# Shaping an antibody interface against the ADAMTS13 CUB domain

The target was a CUB domain of human ADAMTS13 (a disintegrin and metalloproteinase with thrombospondin motifs 13).

Target sequence: CDMQLFGPWGEIVSPSLSPATSNAGGCRLFINVAPHARIAIHALATNMGAGTEGANASYILIRDTHSLRTTAFHGQQVLYWESESSQAEMEFSEGFLKAQASLRGQYWTLQSWVPEMQDPQSWKGKEGT

Starting antibody Fv, with heavy (HC) and light (LC) chains each numbered sequentially: VH: QVQLQESGPGLVKPSETLSLTCTVSGFSVSDSFWHWVRQAPGKGLEWLGVILAEGITFYNTPFTSRLTISVDTSKNQFSLKLSSVTAADTAVYYCARQGDSYFAHWGQGTLVTVSS VL: EIVLTQSPDFQSVTPKEKVTITCRASQSVSNYLHWYQQKPDQSPKLLIKHASTLHSGIPSRFSGSGSGTDFTLTINSLEAEDAATYYCQQGYDDPLTFGQGTKLEIK

In silico complex, binder last:
């Protein structure tokens, strides 16, 4: 179950469990923007289920496909994530699908910025709203 | 079934603010991305900007200082304000709903004339 | 900003003939190039999405091709109702941009 989103901004809606997705063991969503841009993701995860462990583990992984930096998200939350490059991958675990969890939100482009000037901490105070 | 309709004054004086509203029916304004596009008489289409579902906006470069796009979820509407208008802002203004990077749903357009 | 240049700007054509309109992007837009038809006093109407996919309800005489920087809209057997201005639009990068338009008239 592989899906693709393209363009400088777009809506993110997680896959649901269906005959088309039931044999995949999880689903992946790739987000693609222009080569000189980066990706911001802001979304709400709901109905995620209880734990992060075992056969029913329900999680979302978000990965920059170039740098391979990966962040795991568990439980109900508002998530914010930024890529370093122009492609991100979101993985929805089999447990996410079986719990009928949901992710709904949006992505948009961030303008290129000087890589040496990147400050991961500057984001935290601005995206809590 | 999705319908968009622009509304607002057809005549605006120079230096004042052009204000338009797009009323959305058949779909929640909270669940899509909404664009404004304009067309000066006899000219081509010009993208003005977009508002995302969470209120994040992107404006075309010439308009970044003058353009505001906003959403009113209680009325299922989104709006455009363009400040400090001149005759060059005379155009038909369209609202549009974003599909997958294209526009399949457009309003009918409304002509706004900037004149004394 | 990605500039889209259409060719020709204007074309007078005979019914039943094949018409080709091109759109050239100043940099690659992959397949995020879309085509619209606009008749006088009407809103633009989506014809082709993602370079080559016919939008629902559009007659099969319309087709699109290309990727990257060079794109073509083809009308295989022109009908009188196809007299209109045609625009390409890229959805690849901010800001979104349109070509300058190609006006088709019927002899």

All structures and binding effects described here were predicted by computation, and none was measured.

## The light chain at target W9 and F6

Step 1 made the swap LC D94->L in CDR-L3, which was expected to reduce affinity greatly. The aspartate had rested against target P8 and W9, whereas with leucine the complex could not be modelled reliably. Aspartate's charge or compact shape may have mattered, but there were no new contacts against which to check that idea. The starting design remained the baseline, the best design so far.

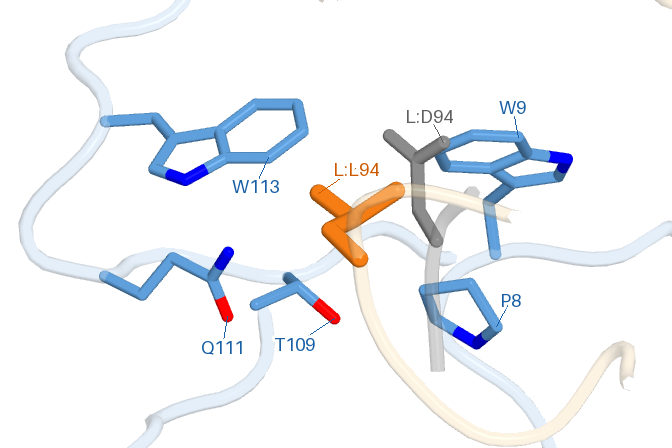
LC D94->L near target P8 and W9, with the old side chain gray, the new one orange and target residues blue. Only one of the repeated predictions is pictured each time, with dashes for its possible hydrogen bonds; the discussion ignores those that don't recur across predictions.

In step 2, LC Y32->V in CDR-L1 was expected to enhance affinity. Both side chains lay against target F6, so the contact partner alone did not explain the gain. Perhaps the small, branched valine offered the phenyl ring a hydrophobic surface with less crowding than tyrosine. The swap was carried forward into the new baseline.

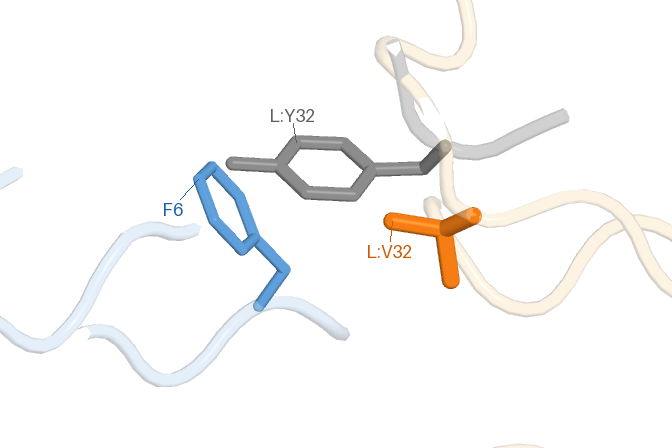
LC Y32->V beside target F6.

## The heavy chain along target Q106 and W108

Step 3 tried HC I56->R in CDR-H2, with no appreciable change in affinity expected. Isoleucine had touched target W108 and W123. The longer arginine kept W108, gave up W123 and reached target G128 and T129, hydrogen bonding to the G128 backbone. LC S30 and LC Y92 also settled against target F6, but hydrogen bonds from HC A53 to target Q106 and from HC E54 to target H42 disappeared. Gains and losses may have cancelled, and the baseline stood.

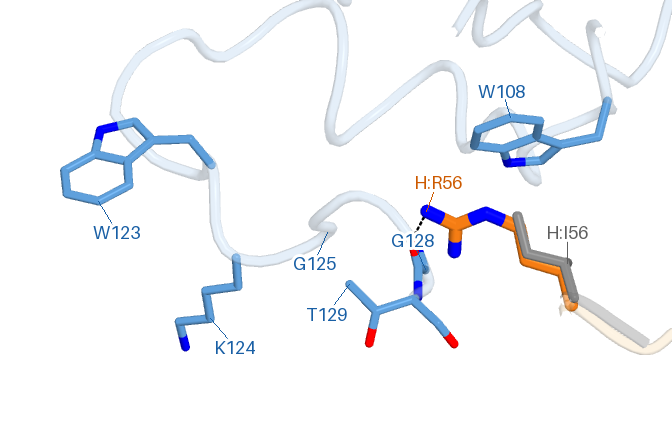
HC I56->R with target W108, W123, G128 and T129.

Step 4 combined HC S32->N, HC L52->Q and LC S30->V, and affinity was expected to stay about level. HC N32 met target E11 and made backbone hydrogen bonds to E11 and Q106, where serine had lacked a stable contact. HC Q52 hydrogen bonded to target Q106 but gave up leucine's packing with W9 and W108. LC V30 turned a glancing contact with target F6 into a fuller one. The added contacts plausibly offset the lost tryptophan packing, and none of the swaps was kept.

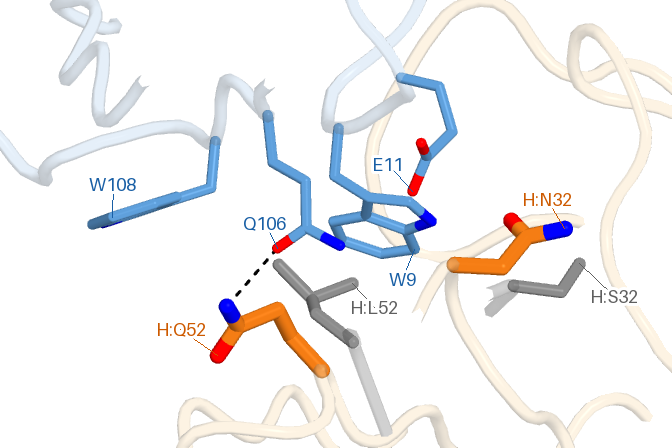
HC L52->Q and HC S32->N among target W9, E11, Q106 and W108.

HC F58->L, the CDR-H2 swap of step 5, was expected to reduce affinity sharply. Phenylalanine had spanned target W9 and W108, while leucine reached only W9. The binder shifted on the target, and HC E54 exchanged its hydrogen bond to target H42 for one to Q106. A broad aromatic face can cover two neighbouring rings, and losing that bridge probably unsettled the interface. The baseline kept phenylalanine.

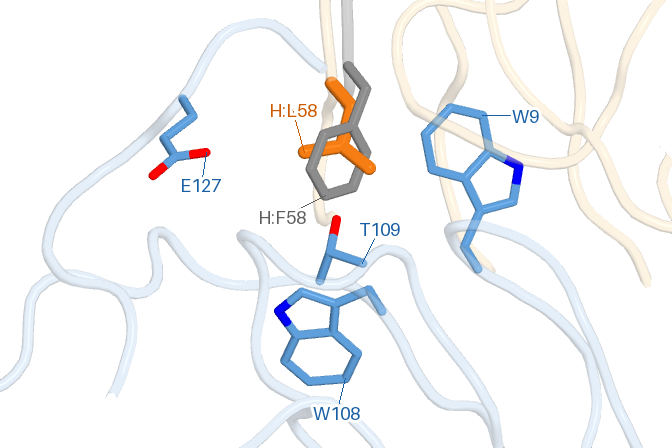
HC F58->L with target W9, W108, T109 and E127.

Step 6, HC T57->S, left expected affinity essentially unchanged. Threonine had only grazed target K126, and serine made no lasting contact. Although HC D31 and HC E54 picked up contacts elsewhere, the threonine methyl group itself seemed to contribute little. The swap was not adopted.

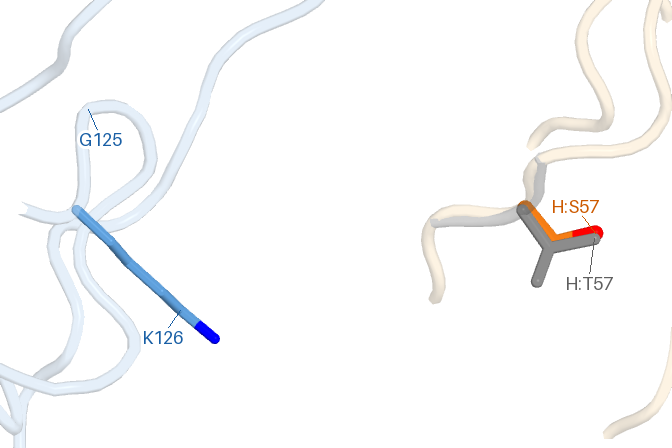
HC T57->S near target G125 and K126.

Step 7 brought together HC L52->M, HC A53->N and HC Q98->Y, with little net effect on affinity expected. Methionine preserved leucine's contacts with target W9, Q106 and W108. Asparagine retained the backbone hydrogen bond to target Q106 and added packing there. In CDR-H3, tyrosine kept the bond to the target W9 backbone but replaced glutamine's other bond to W9 with packing. Each replacement appeared to do much of its predecessor's job, and the baseline was unchanged.

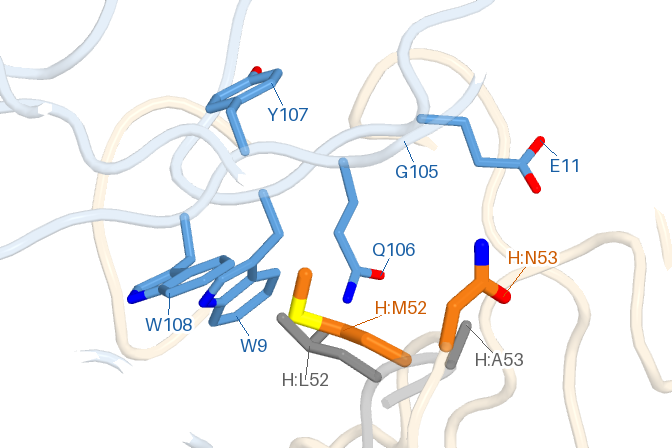
HC L52->M and HC A53->N with target W9, E11, Q106 and W108.

In step 8, HC I56->Y was expected to reduce affinity slightly. Tyrosine stayed against target W108 but lost W123, and the hydrogen bond to target Q106 passed from HC A53 to HC E54. Arginine had also lost W123 without a predicted penalty, so that loss was not a sufficient explanation. The rigid ring may simply have fitted less well, and it was dropped.

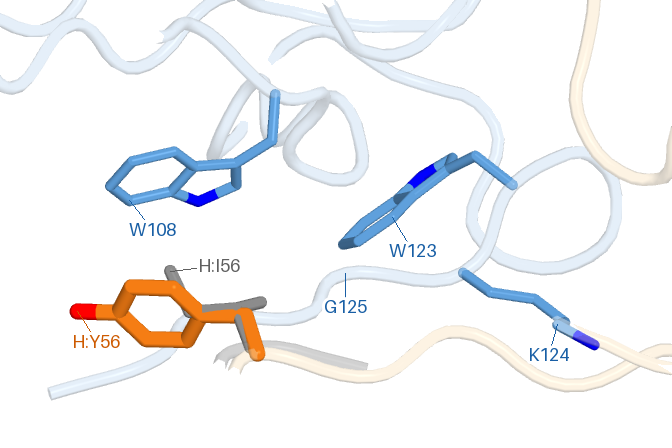
HC I56->Y beside target W108 and W123.

Step 9 introduced HC E54->H, which was expected neither to enhance nor to reduce affinity noticeably. Glutamate had hydrogen bonded to target H42 and leaned on Q106. Histidine bonded to Q106 instead and lay against both Q106 and W108. Other HC contacts appeared, while LC contacts with target F6 and A34 faded. A negative charge therefore seemed dispensable here, though the baseline kept glutamate.

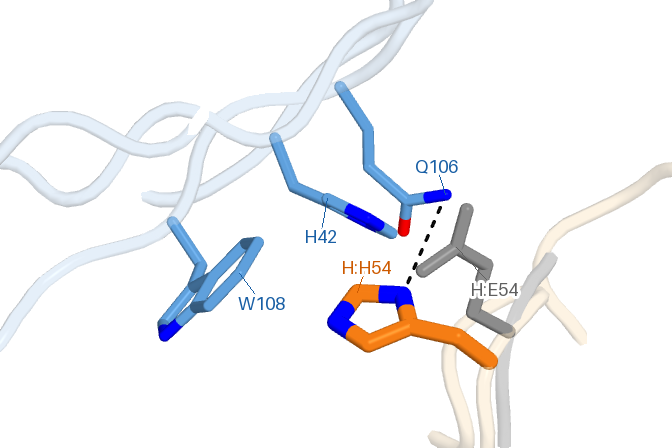
HC E54->H with target H42, Q106 and W108.

The swaps of step 10, HC S32->G, HC E54->D and HC F58->I, were together expected to reduce affinity. Glycine just brushed target E11. Aspartate hydrogen bonded to target H42 and Q106 but sat near the like charge of E127. Isoleucine held target W9 and lost W108, as leucine had at that position. Either charge repulsion or the broken aromatic bridge could have contributed, and the combination was discarded.

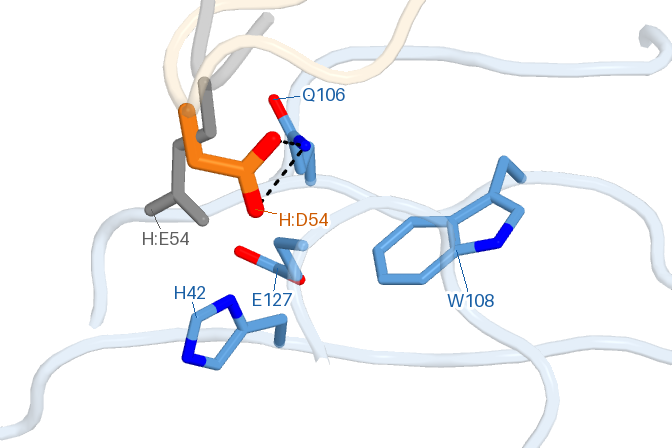
HC E54->D among target H42, Q106, W108 and E127.

## Both chains around target W9 and W108

Step 11 joined HC T57->Q, LC Y92->M and LC D94->I, and was expected to reduce affinity. Glutamine only skimmed target K124 to K126. Methionine exchanged tyrosine's contact with target A34 for F6 and V33, while isoleucine kept aspartate's partners, target P8 and W9, and added E127. As in step 1, a hydrophobic residue had displaced LC D94, which made that swap a suspect without isolating it. The baseline stood.

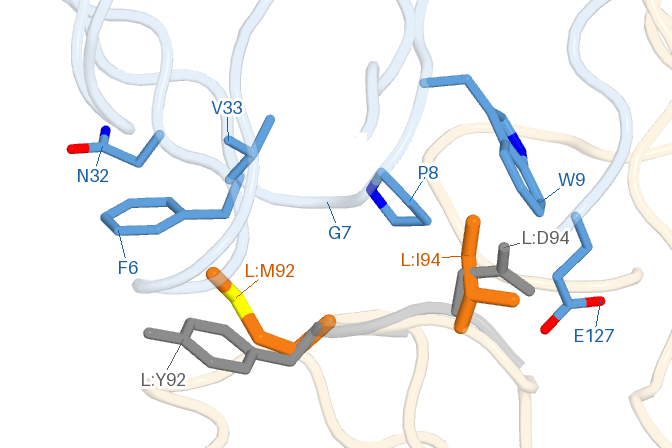
LC Y92->M and LC D94->I with target F6, P8, W9, V33 and E127.

In step 12, HC I56->V was expected to reduce affinity. Valine, one carbon smaller, retained target W108 but not W123, and new contacts from HC D31 and HC E54 did not compensate. Since arginine and tyrosine had also lost W123 and fared better, valine may have offered too little surface to W108. It was not carried forward.

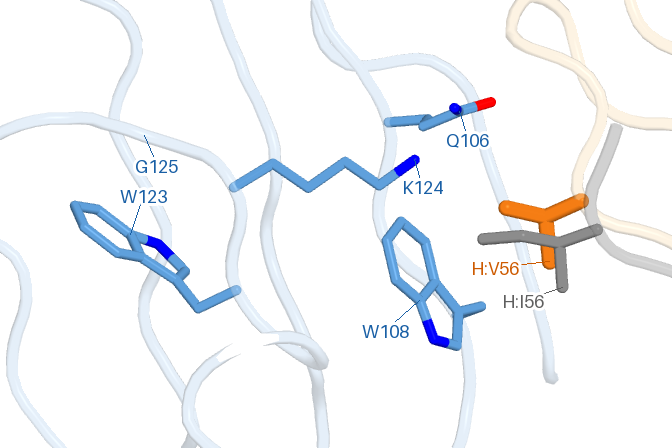
HC I56->V near target Q106, W108 and W123.

Step 13 made the framework swap HC V50->M, and a slight reduction in affinity was expected. Both residues touched target W9, but with methionine present HC L52 lost its own contact with that ring. The hydrogen bonds from HC A53 to target Q106 and HC E54 to target H42 also went, although HC E54 gained one to Q106. The longer side chain possibly crowded the pocket, and valine stayed.

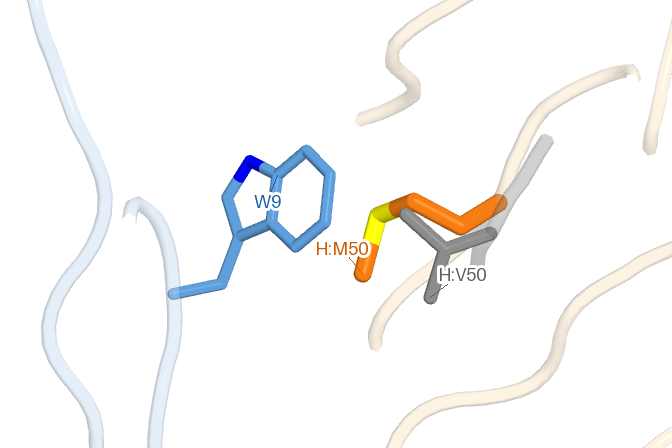
HC V50->M beside target W9.

HC F58->A in step 14 was expected to reduce affinity. Alanine still touched target W9 but could not reach W108, and the binder moved. In the new position HC D31 formed a salt bridge with target K126, which perhaps softened the loss relative to leucine. Leucine, isoleucine and alanine had now all failed to span the two tryptophans, and phenylalanine remained in the baseline.

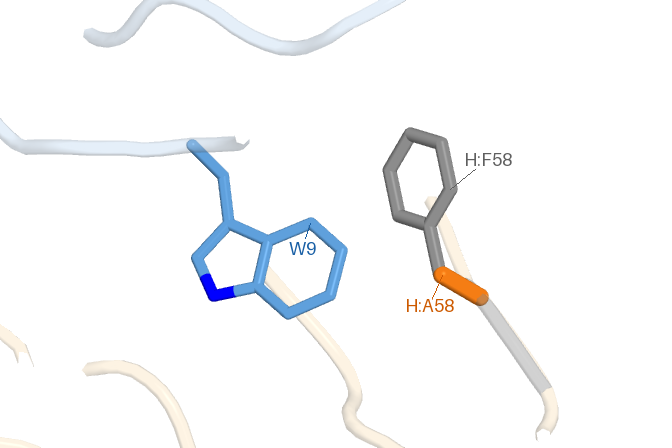
HC F58->A near target W9, with the old binder laid onto the new pose.

## The flanks at target F6 and Q106

Step 15 placed HC S101->N in CDR-H3, a swap expected to enhance affinity. Serine had scarcely reached target F6, whereas asparagine hydrogen bonded to its backbone. The longer amide side chain probably closed a gap that the hydroxyl could not. Even a hydrophobic target residue thus offered a polar partner through its main chain. This swap joined LC Y32->V in the baseline.

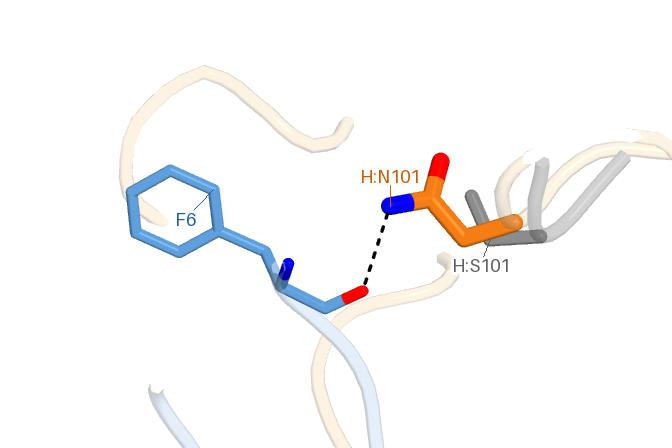
HC S101->N beside target F6.

With HC E54->Q in step 16, affinity was expected to hold steady. In this baseline, glutamate hydrogen bonded to both target H42 and Q106. Glutamine kept the H42 bond and simply rested against Q106. Like histidine earlier, it suggested that a neutral polar residue could serve about as well as a charged one. The swap was not kept.

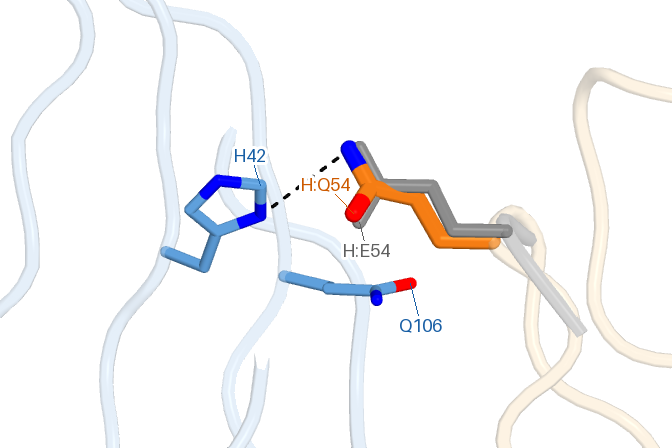
HC E54->Q with target H42 and Q106.

Step 17 combined HC I56->R, HC A104->Q and LC S30->W, and was expected to enhance affinity slightly. Arginine touched target W108 as isoleucine had, and HC position 104 had no stable contact before or after. Tryptophan lay against target F6, which serine had hardly met, and LC Y92 gained F6 while losing target P35. Because the arginine alone had been neutral in an earlier baseline, fuller coverage of F6 was a plausible cause, though it was not isolated. All three swaps entered the baseline.

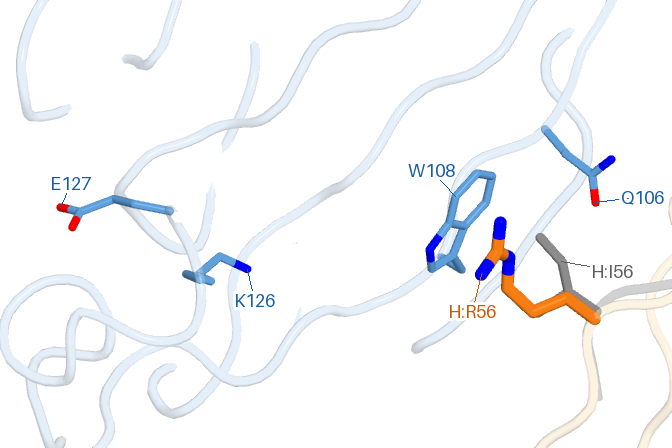
HC I56->R with target Q106, W108, K126 and E127.

In step 18, HC F33->Q in CDR-H1 was expected to leave affinity much the same. Phenylalanine had covered target W9, G10, E11 and Q106, while glutamine touched only G10. Meanwhile LC Y92 gained a hydrogen bond to the target V33 backbone and regained P35, which may have compensated. A residue with many neighbours was thus not necessarily indispensable. The baseline kept phenylalanine.

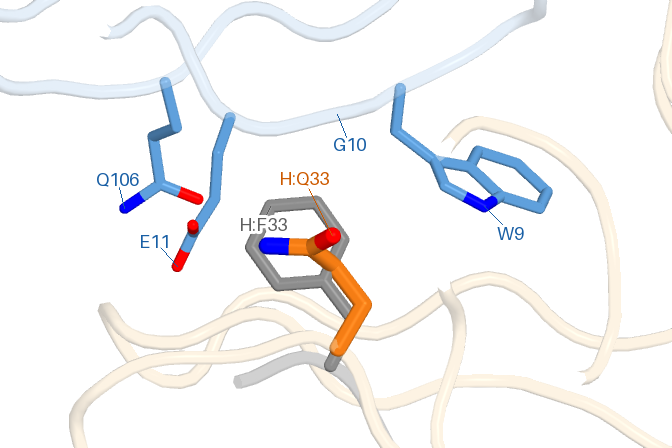
HC F33->Q among target W9, G10, E11 and Q106.

## The whole interface

The best design was the baseline from step 17, carrying HC I56->R, HC S101->N, HC A104->Q, LC S30->W and LC Y32->V. Together these swaps were expected to enhance affinity greatly over the start, and the interface was modelled with confidence.

Final sequence: VH: QVQLQESGPGLVKPSETLSLTCTVSGFSVSDSFWHWVRQAPGKGLEWLGVILAEGRTFYNTPFTSRLTISVDTSKNQFSLKLSSVTAADTAVYYCARQGDNYFQHWGQGTLVTVSS VL: EIVLTQSPDFQSVTPKEKVTITCRASQSVWNVLHWYQQKPDQSPKLLIKHASTLHSGIPSRFSGSGSGTDFTLTINSLEAEDAATYYCQQGYDDPLTFGQGTKLEIK

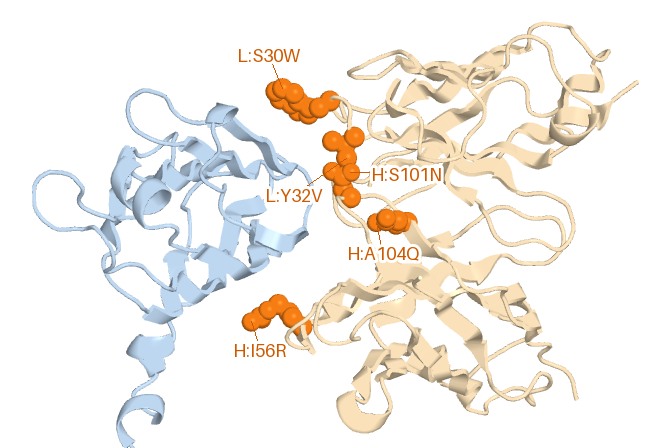
The final complex, with the target pale blue, the binder pale orange and side chains that differ from the start as orange spheres.

The predictions favored a binder that enclosed target W9 with hydrophobic side chains, including HC W47, V50, L52 and F58 and LC L96, while HC Q98 supplied hydrogen bonds. The clearest preferences were for phenylalanine at HC 58, bridging target W9 and W108, and aspartate at LC 94, beside target P8 and W9. HC 54 accepted glutamate, glutamine or histidine as a hydrogen-bonding partner for target H42 or Q106, and HC 56 did best with isoleucine or arginine against W108.

The predicted gains clustered around target F6, which favored a compact hydrophobic residue at LC 32, an amide reaching its backbone from HC 101 and possibly a large aromatic at LC 30. The predictions argued against aliphatic replacements at HC 58 or LC 94, valine at HC 56 and, more mildly, tyrosine at HC 56 or methionine at HC 50. Overall, they favored preserving the pocket around target W9 while refining the fit around F6.